Designing a minibinder against an EthD domain-containing protein

The binder covers a largely helical, strongly acidic surface on its target, an EthD domain-containing protein from Halobacteria. A leucine and a pair of alanines form a small nonpolar patch there, with aspartates and glutamates spread around it.

Target sequence: MIKQVEFLVRRDEYDHEEFVEWWQGDHADLARDLPGLKRYSTSVPTNPEAVAYDGVLELAFDDMAALEDAFDSETGQAVMADAADYIDFDAGERMIVEETVHVDER

Starting binder, 80 residues: MTVVEATRELIAWLRANMGDTPRDKLLLGKALAFRLLFKKDPSRERADRKLERHFRELRERFGGAVEGAIQAHRRAYEAR

Structure prediction before any mutation:
Amino acid sequence: MIKQVEFLVRRDEYDHEEFVEWWQGDHADLARDLPGLKRYSTSVPTNPEAVAYDGVLELAFDDMAALEDAFDSETGQAVMADAADYIDFDAGERMIVEETVHVDER
Amino acid sequence: MTVVEATRELIAWLRANMGDTPRDKLLLGKALAFRLLFKKDPSRERADRKLERHFRELRERFGGAVEGAIQAHRRAYEAR
């Protein structure tokens, strides 16, 4: 399974609380409809003042083609455009990984 | 006119009038985001600041030509 992992930094005009409210609210409502999306989570730091990031984004797809198709879709265009006002893309970190699950007791 | 219909009309206007630049694609993407969000919940409360920013960016790019679509959208949003 292919996973996009991002460590997100908010743009300067927002505080952490405003960022999370948008990110886990309306933005999550948009992003959950990405075609081919298999798992989607947003994680906020337990101590925001101790770290440089406002959150960790995780999106899982079956393969690289599914990931690319999702972001080429109209929903993908909408998600990226919505994010542009809130996320400082230059300040964060992004990695696409191949996930191996060792325990899953949900 | 519903807010979803007004957003759909703005998208049609953008597709007919936009160029092939990253800026115009970003503006289309924002309109698509609003259509999807209002389709899920037309009464969505926290769109004011985002909509006014979107309308400002549209005017900066297209001038008066987009004003009709903006005003229809604003009226539908305020009436929701």

All structures and outcomes here are computed predictions, and none has been confirmed by experiment.

At the start, binder helix 2 lays L26, K30, A33, L36 and L37 across the patch formed by target L30, A78 and A81. Around it, binder R15 and R35 pair with target E74, binder K40 with target D33, and the binder's loop residue R44 with target D26 and D29. From helix 3, binder K50 reaches target D26 and D82, and binder R53 reaches target E13 and D85. Every edit is to the binder, and each design is built on, and compared with, the best design so far.

1. L36F with D48E reduces predicted binding. Binder L36, on helix 2, rests against target L30. The phenylalanine keeps that contact but spreads onto target D29 and D33, while binder K40 stops packing against D29. A ring lying over carboxylates and crowding the lysine could be the cost. Position 48, on helix 3, makes no lasting contact with either side chain, though its share cannot be separated out.

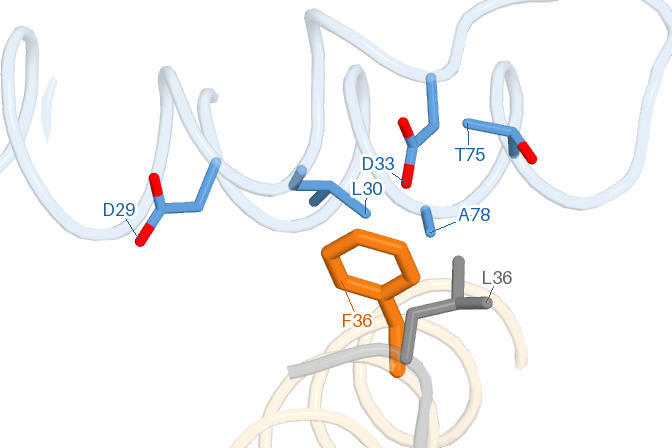
L36F beside target D29, L30, D33, T75 and A78, with the old side chain in gray, the new one in orange and the target's residues in blue. In every panel, a dashed line is a polar contact in that particular model; the discussion ignores those that don't recur across predictions.

2. With L28K and K40R, the modelled interaction gets much weaker. Binder K40, on helix 2, hydrogen-bonds to the backbone of target D29 and forms a salt bridge with D33. Arginine keeps both but also lies against target R32, so repulsion between positive charges may contribute. Binder position 28 only grazes target Q77 before and after, and the contacts leave the size of the drop unexplained.

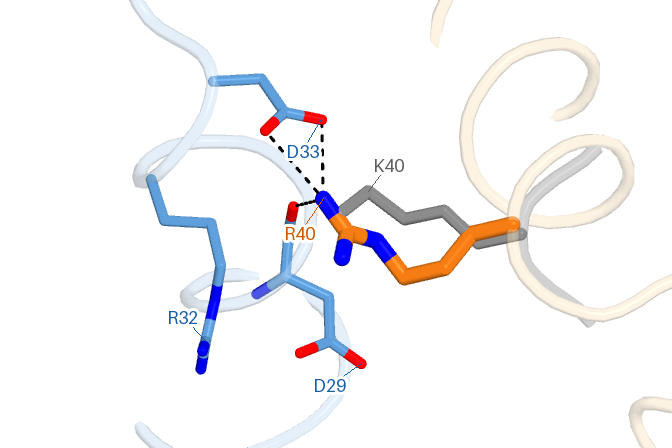
K40R with target D29, R32 and D33.

3. R15N and K30N together reduce predicted binding. On helix 1, binder N15 gives up the arginine's salt bridge to target E74. On helix 2, binder N30 still touches target A81 but loses the bridge to D85. Binder K50 trades target D26 for D85, and binder R53 gains a hydrogen bond to the D85 backbone, which apparently does not make up for removing two positive charges from an acidic interface.

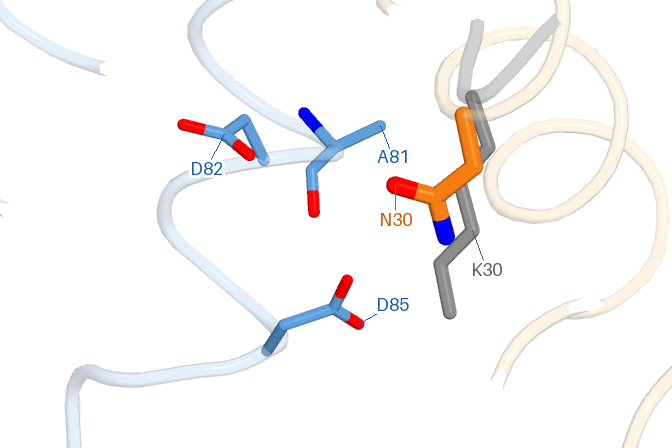
K30N with target A81, D82 and D85.

4. L37F plus R44K leaves the modelled interaction far weaker. Binder L37, on helix 2, sits against target D26 and L30, whereas the larger ring leaves L30 and lies against D26 and D82. In the binder's loop, K44 keeps no steady hold on target D26 or D29, and binder K50 also loses D26. Both nonpolar packing and charge pairing suffer, and either could be responsible.

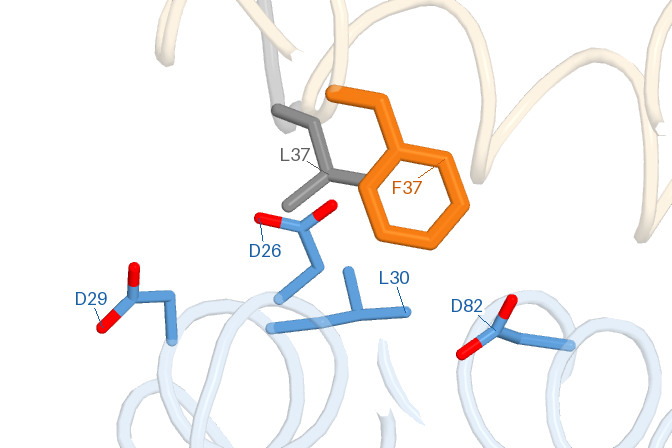
L37F with target D26, D29, L30 and D82.

5. Predicted binding is reduced by L36Y with R44K. Binder Y36 keeps target L30 and adds hydrogen bonds to the target's D29 backbone and to D33. Binder K44 pairs with target D26 but not D29, binder K50 loses D26, and binder R53 no longer lies against target D85. The new hydrogen bonds may be worth little, since exposed polar groups must give up water to make them.

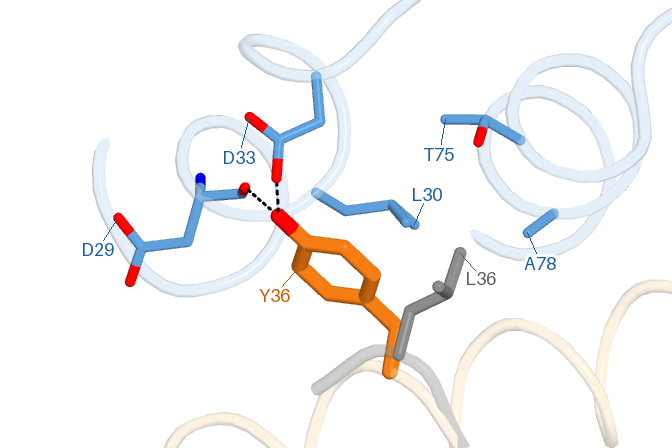
L36Y with target D29, L30, D33, T75 and A78.

6. Combining R44K with E57I greatly reduces predicted binding. Binder E57, on helix 3, sits near target D85, so isoleucine would remove a like-charge pair, while lysine at 44 lacks the broad guanidinium group that spans target D26 and D29. The binder cannot be placed reliably in this design, so there are no new contacts to explain the result.

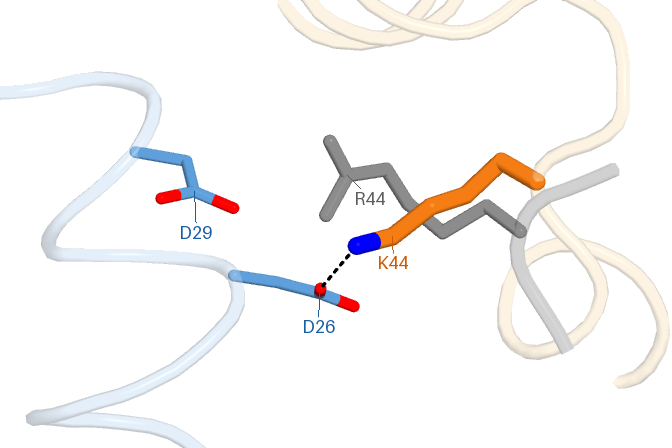
R44K with target D26 and D29.

7. R15E and R49P make the modelled interaction much weaker. Reversing the charge at binder position 15 removes the salt bridge to target E74, and binder K50 loses target D26 as well. Binder R49 only brushes target Y14, so little direct contact goes with it. Proline, however, has no backbone amide hydrogen and may distort helix 3, which carries K50 and R53.

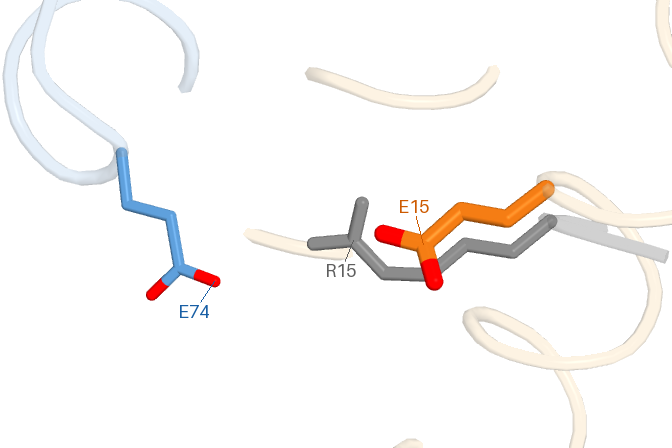
R15E with target E74.

8. With A33S and K40R, predicted binding is reduced. Binder S33, on helix 2, touches target L30 and A78 just as the alanine does, but it brings a hydroxyl into a nonpolar spot. Binder R40 keeps the bridge to target D33, approaches target R32 and this time loses the hydrogen bond to the D29 backbone. Either change is a plausible cost.

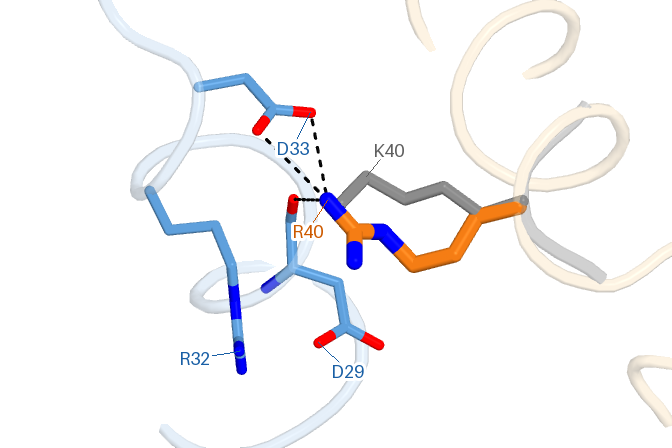
K40R beside target D29, R32 and D33.

9. R46V with D48E improves predicted binding. In the binder's loop, R46 forms a salt bridge with target E21, while valine merely skims target D26. Binder E48 has no steady partner, binder L32 leaves target E74, and binder K50 loses target D26. These losses do not explain a gain, though a change in how the loop sets up helix 3 might. Both edits are carried forward in the best design so far.

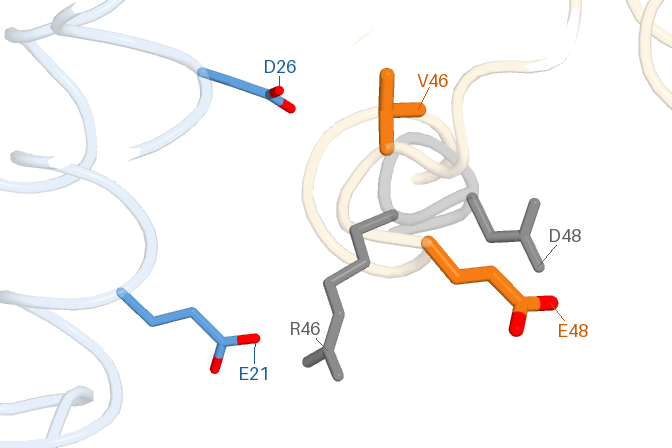
R46V and D48E with target E21 and D26.

10. A33I and K50V weaken the modelled interaction sharply. In the best design so far, binder A33 fits against target L30 and A78, and binder K50 pairs with target D82 and D85, hydrogen-bonds to the D82 backbone and leans on Y86. The edited binder has no dependable position on the target. Isoleucine is probably too bulky for the alanine's place, and valine has neither the reach nor the charge of lysine.

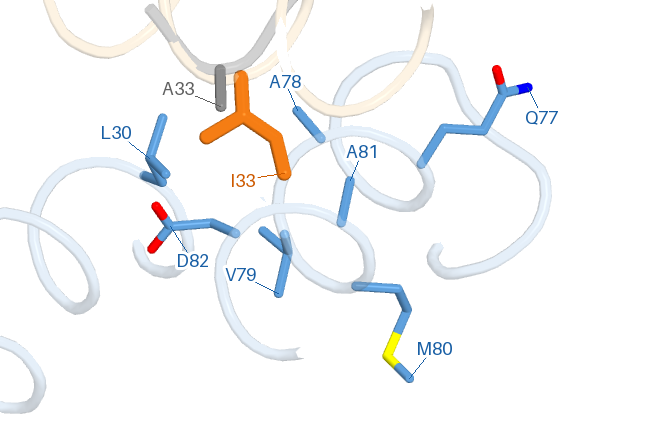
A33I laid onto the earlier design's pose, with target L30, Q77, A78, V79, M80, A81 and D82.

11. With R35Y and F55W, the modelled interaction gets stronger. Binder Y35, on helix 2, gives up the arginine's bridge to target E74, and position 55, on helix 3, has no lasting target contact before or after. Elsewhere, binder L32 returns to target E74 and binder K40 adds a salt bridge to target D29. The benefit looks indirect, perhaps from the aromatic residues adjusting how the binder's helices sit, and neither edit can claim it alone. Both are kept.

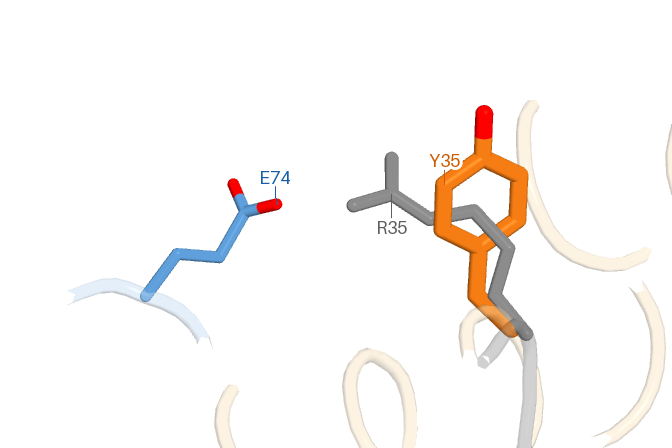
R35Y with target E74.

12. K40R plus E45R leaves predicted binding essentially unchanged. Binder R40 holds target D33 but again sits near R32, and it loses the lysine's hydrogen bond and salt bridge to target D29. Binder L32 slips off target E74, and binder R53 loses a hydrogen bond to target Y14. In the loop, binder R45 finds no partner, but replacing a glutamate that grazes target D26 may offset these losses electrostatically. Neither edit is kept.

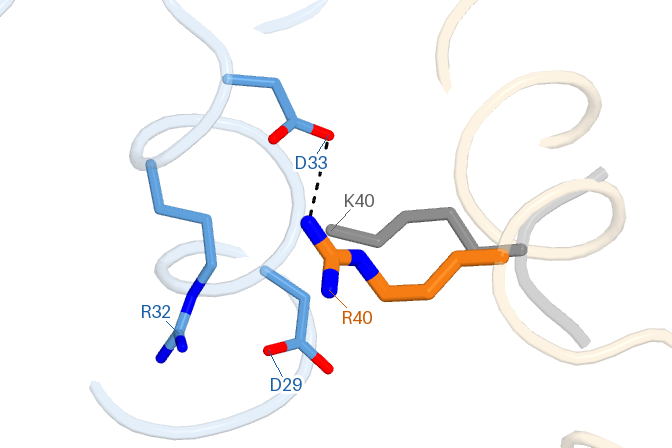
K40R near target D29, R32 and D33.

13. Predicted binding is improved by L36F with H73F. Binder L36 here touches target L30 and T75, and the phenylalanine extends that packing to E74 and A78. In design 1 the same ring lies toward target D29 and D33, so the edits kept since then may let it settle into a more suitable spot. Binder position 73, on helix 4, makes no steady target contact, but an indirect contribution cannot be excluded. Both edits go forward.

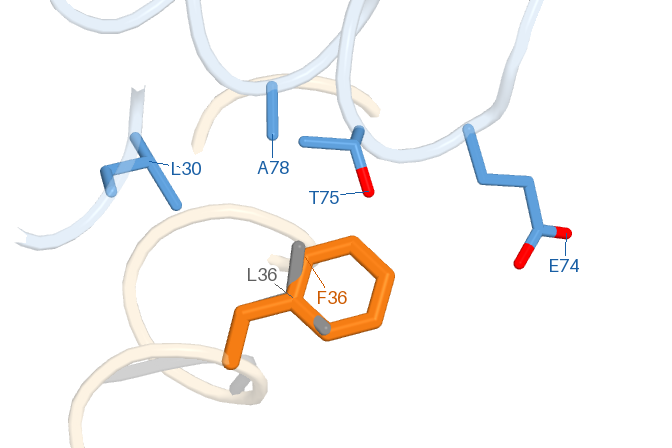
L36F with target L30, E74, T75 and A78.

14. A33E and L37A reduce predicted binding severely. Binder A33 faces target A78, and binder L37 covers target D26 and L30. No trustworthy arrangement emerges for the edited complex, so any explanation rests on those old contacts. Glutamate would push a negative charge into a tight nonpolar site ringed by acids, and alanine at 37 would leave part of the patch uncovered.

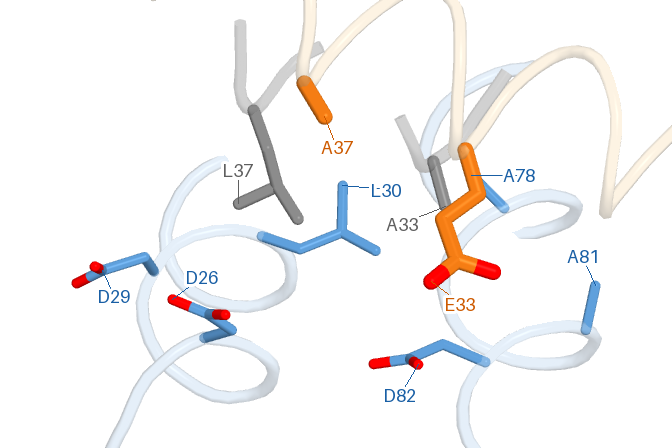
A33E and L37A with target D26, D29, L30, A78, A81 and D82.

15. With L37P and R53I, the modelled interaction gets far weaker. Binder P37 hardly reaches target L30 and probably strains helix 2. Binder I53 loses the arginine's salt bridges to target E13 and D85 and its hydrogen bond to Y14. Nearby, binder R49 lets go of target Y14 and E18, and binder K50 of target Y86, which suggests that helix 3 loosens. Binder L32 picks up target A78, apparently to little avail.

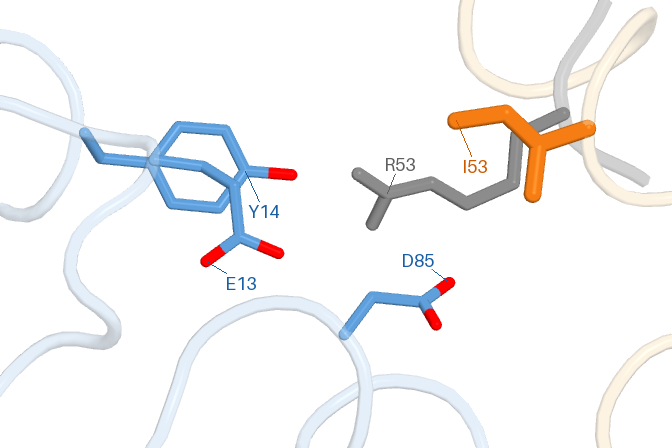
R53I with target E13, Y14 and D85.

16. V46N with R49K leaves predicted binding about the same. Binder V46 scarcely contacts target D26, so asparagine has little to lose there. Binder K49 drops the arginine's contacts with target Y14 and E18, and binder K50 leaves target Y86, while binder L32 gains target A78. Either the lost contacts matter little or the new packing compensates. The best design so far stays as it is.

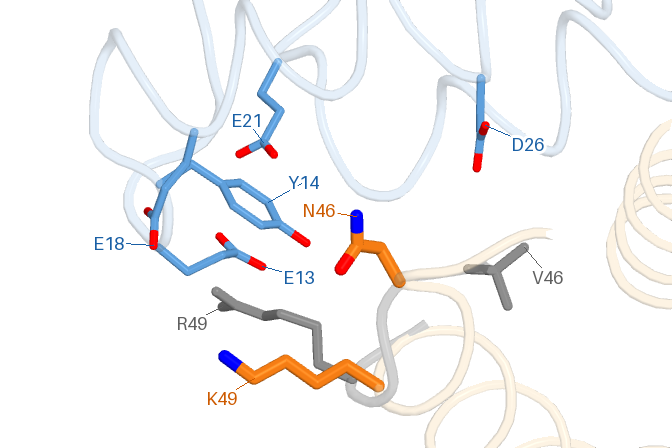
R49K and V46N with target E13, Y14, E18, E21 and D26.

17. R15H and L32F make the modelled interaction weaker. On helix 2, binder F32 extends the leucine's contact with target E74 to Q77 and A78. Binder H15, shorter than arginine and mostly neutral, loses the salt bridge to E74. That loss may outweigh the added packing, although the ring could also be a poor fit. Neither edit is kept.

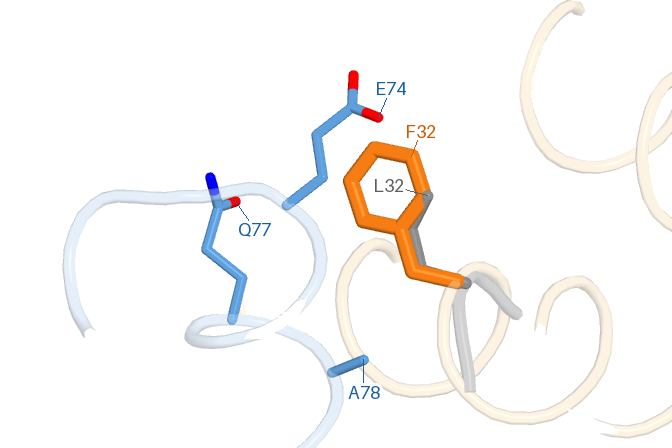
L32F with target E74, Q77 and A78.

The best design overall is design 13, which carries R35Y, L36F, R46V, D48E, F55W and H73F. Its predicted binding is greatly improved over the start, and its interface is modelled with confidence.

Final sequence: MTVVEATRELIAWLRANMGDTPRDKLLLGKALAFYFLFKKDPSREVAERKLERHWRELRERFGGAVEGAIQAFRRAYEAR

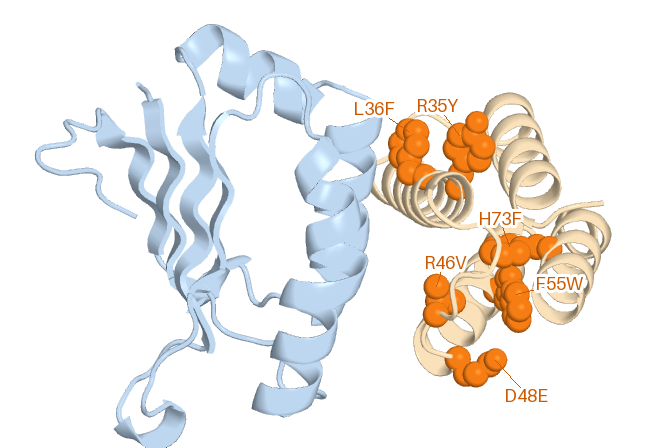
The whole final complex, with the target in pale blue, the binder in pale orange and the side chains that differ from the start as orange spheres.

Because the edits come in pairs, the preference at any one position is an inference. At the centre, the predictions favor a closely fitting nonpolar face on binder helix 2: a small A33 against target A78, a leucine at 37 against target D26 and L30, and a phenylalanine at 36, provided it can lie toward target T75 and A78. Binder L26 and L32 flank these, on target A81 and E74.

Around that centre, the predictions favor long, positive side chains matched to the target's acids. Binder R15 pairs with target E74, K30 with target D85, K40 with target D29 and D33, R44 with target D26 and D29, K50 with target D82, and R53 with target E13 and D85. The choice of base appears to matter, since every design with lysine at 44 fares worse, and none with arginine at 40, beside target R32, fares better. The salt bridges from binder positions 35, 46 and 49 look dispensable, and aromatic residues at 35, 55 and 73 may help indirectly. The predictions argue against proline in the contacting helices, polar or bulky residues at 33, replacing the leucine at 37, and removing the positive charge at 15, 30, 50 or 53.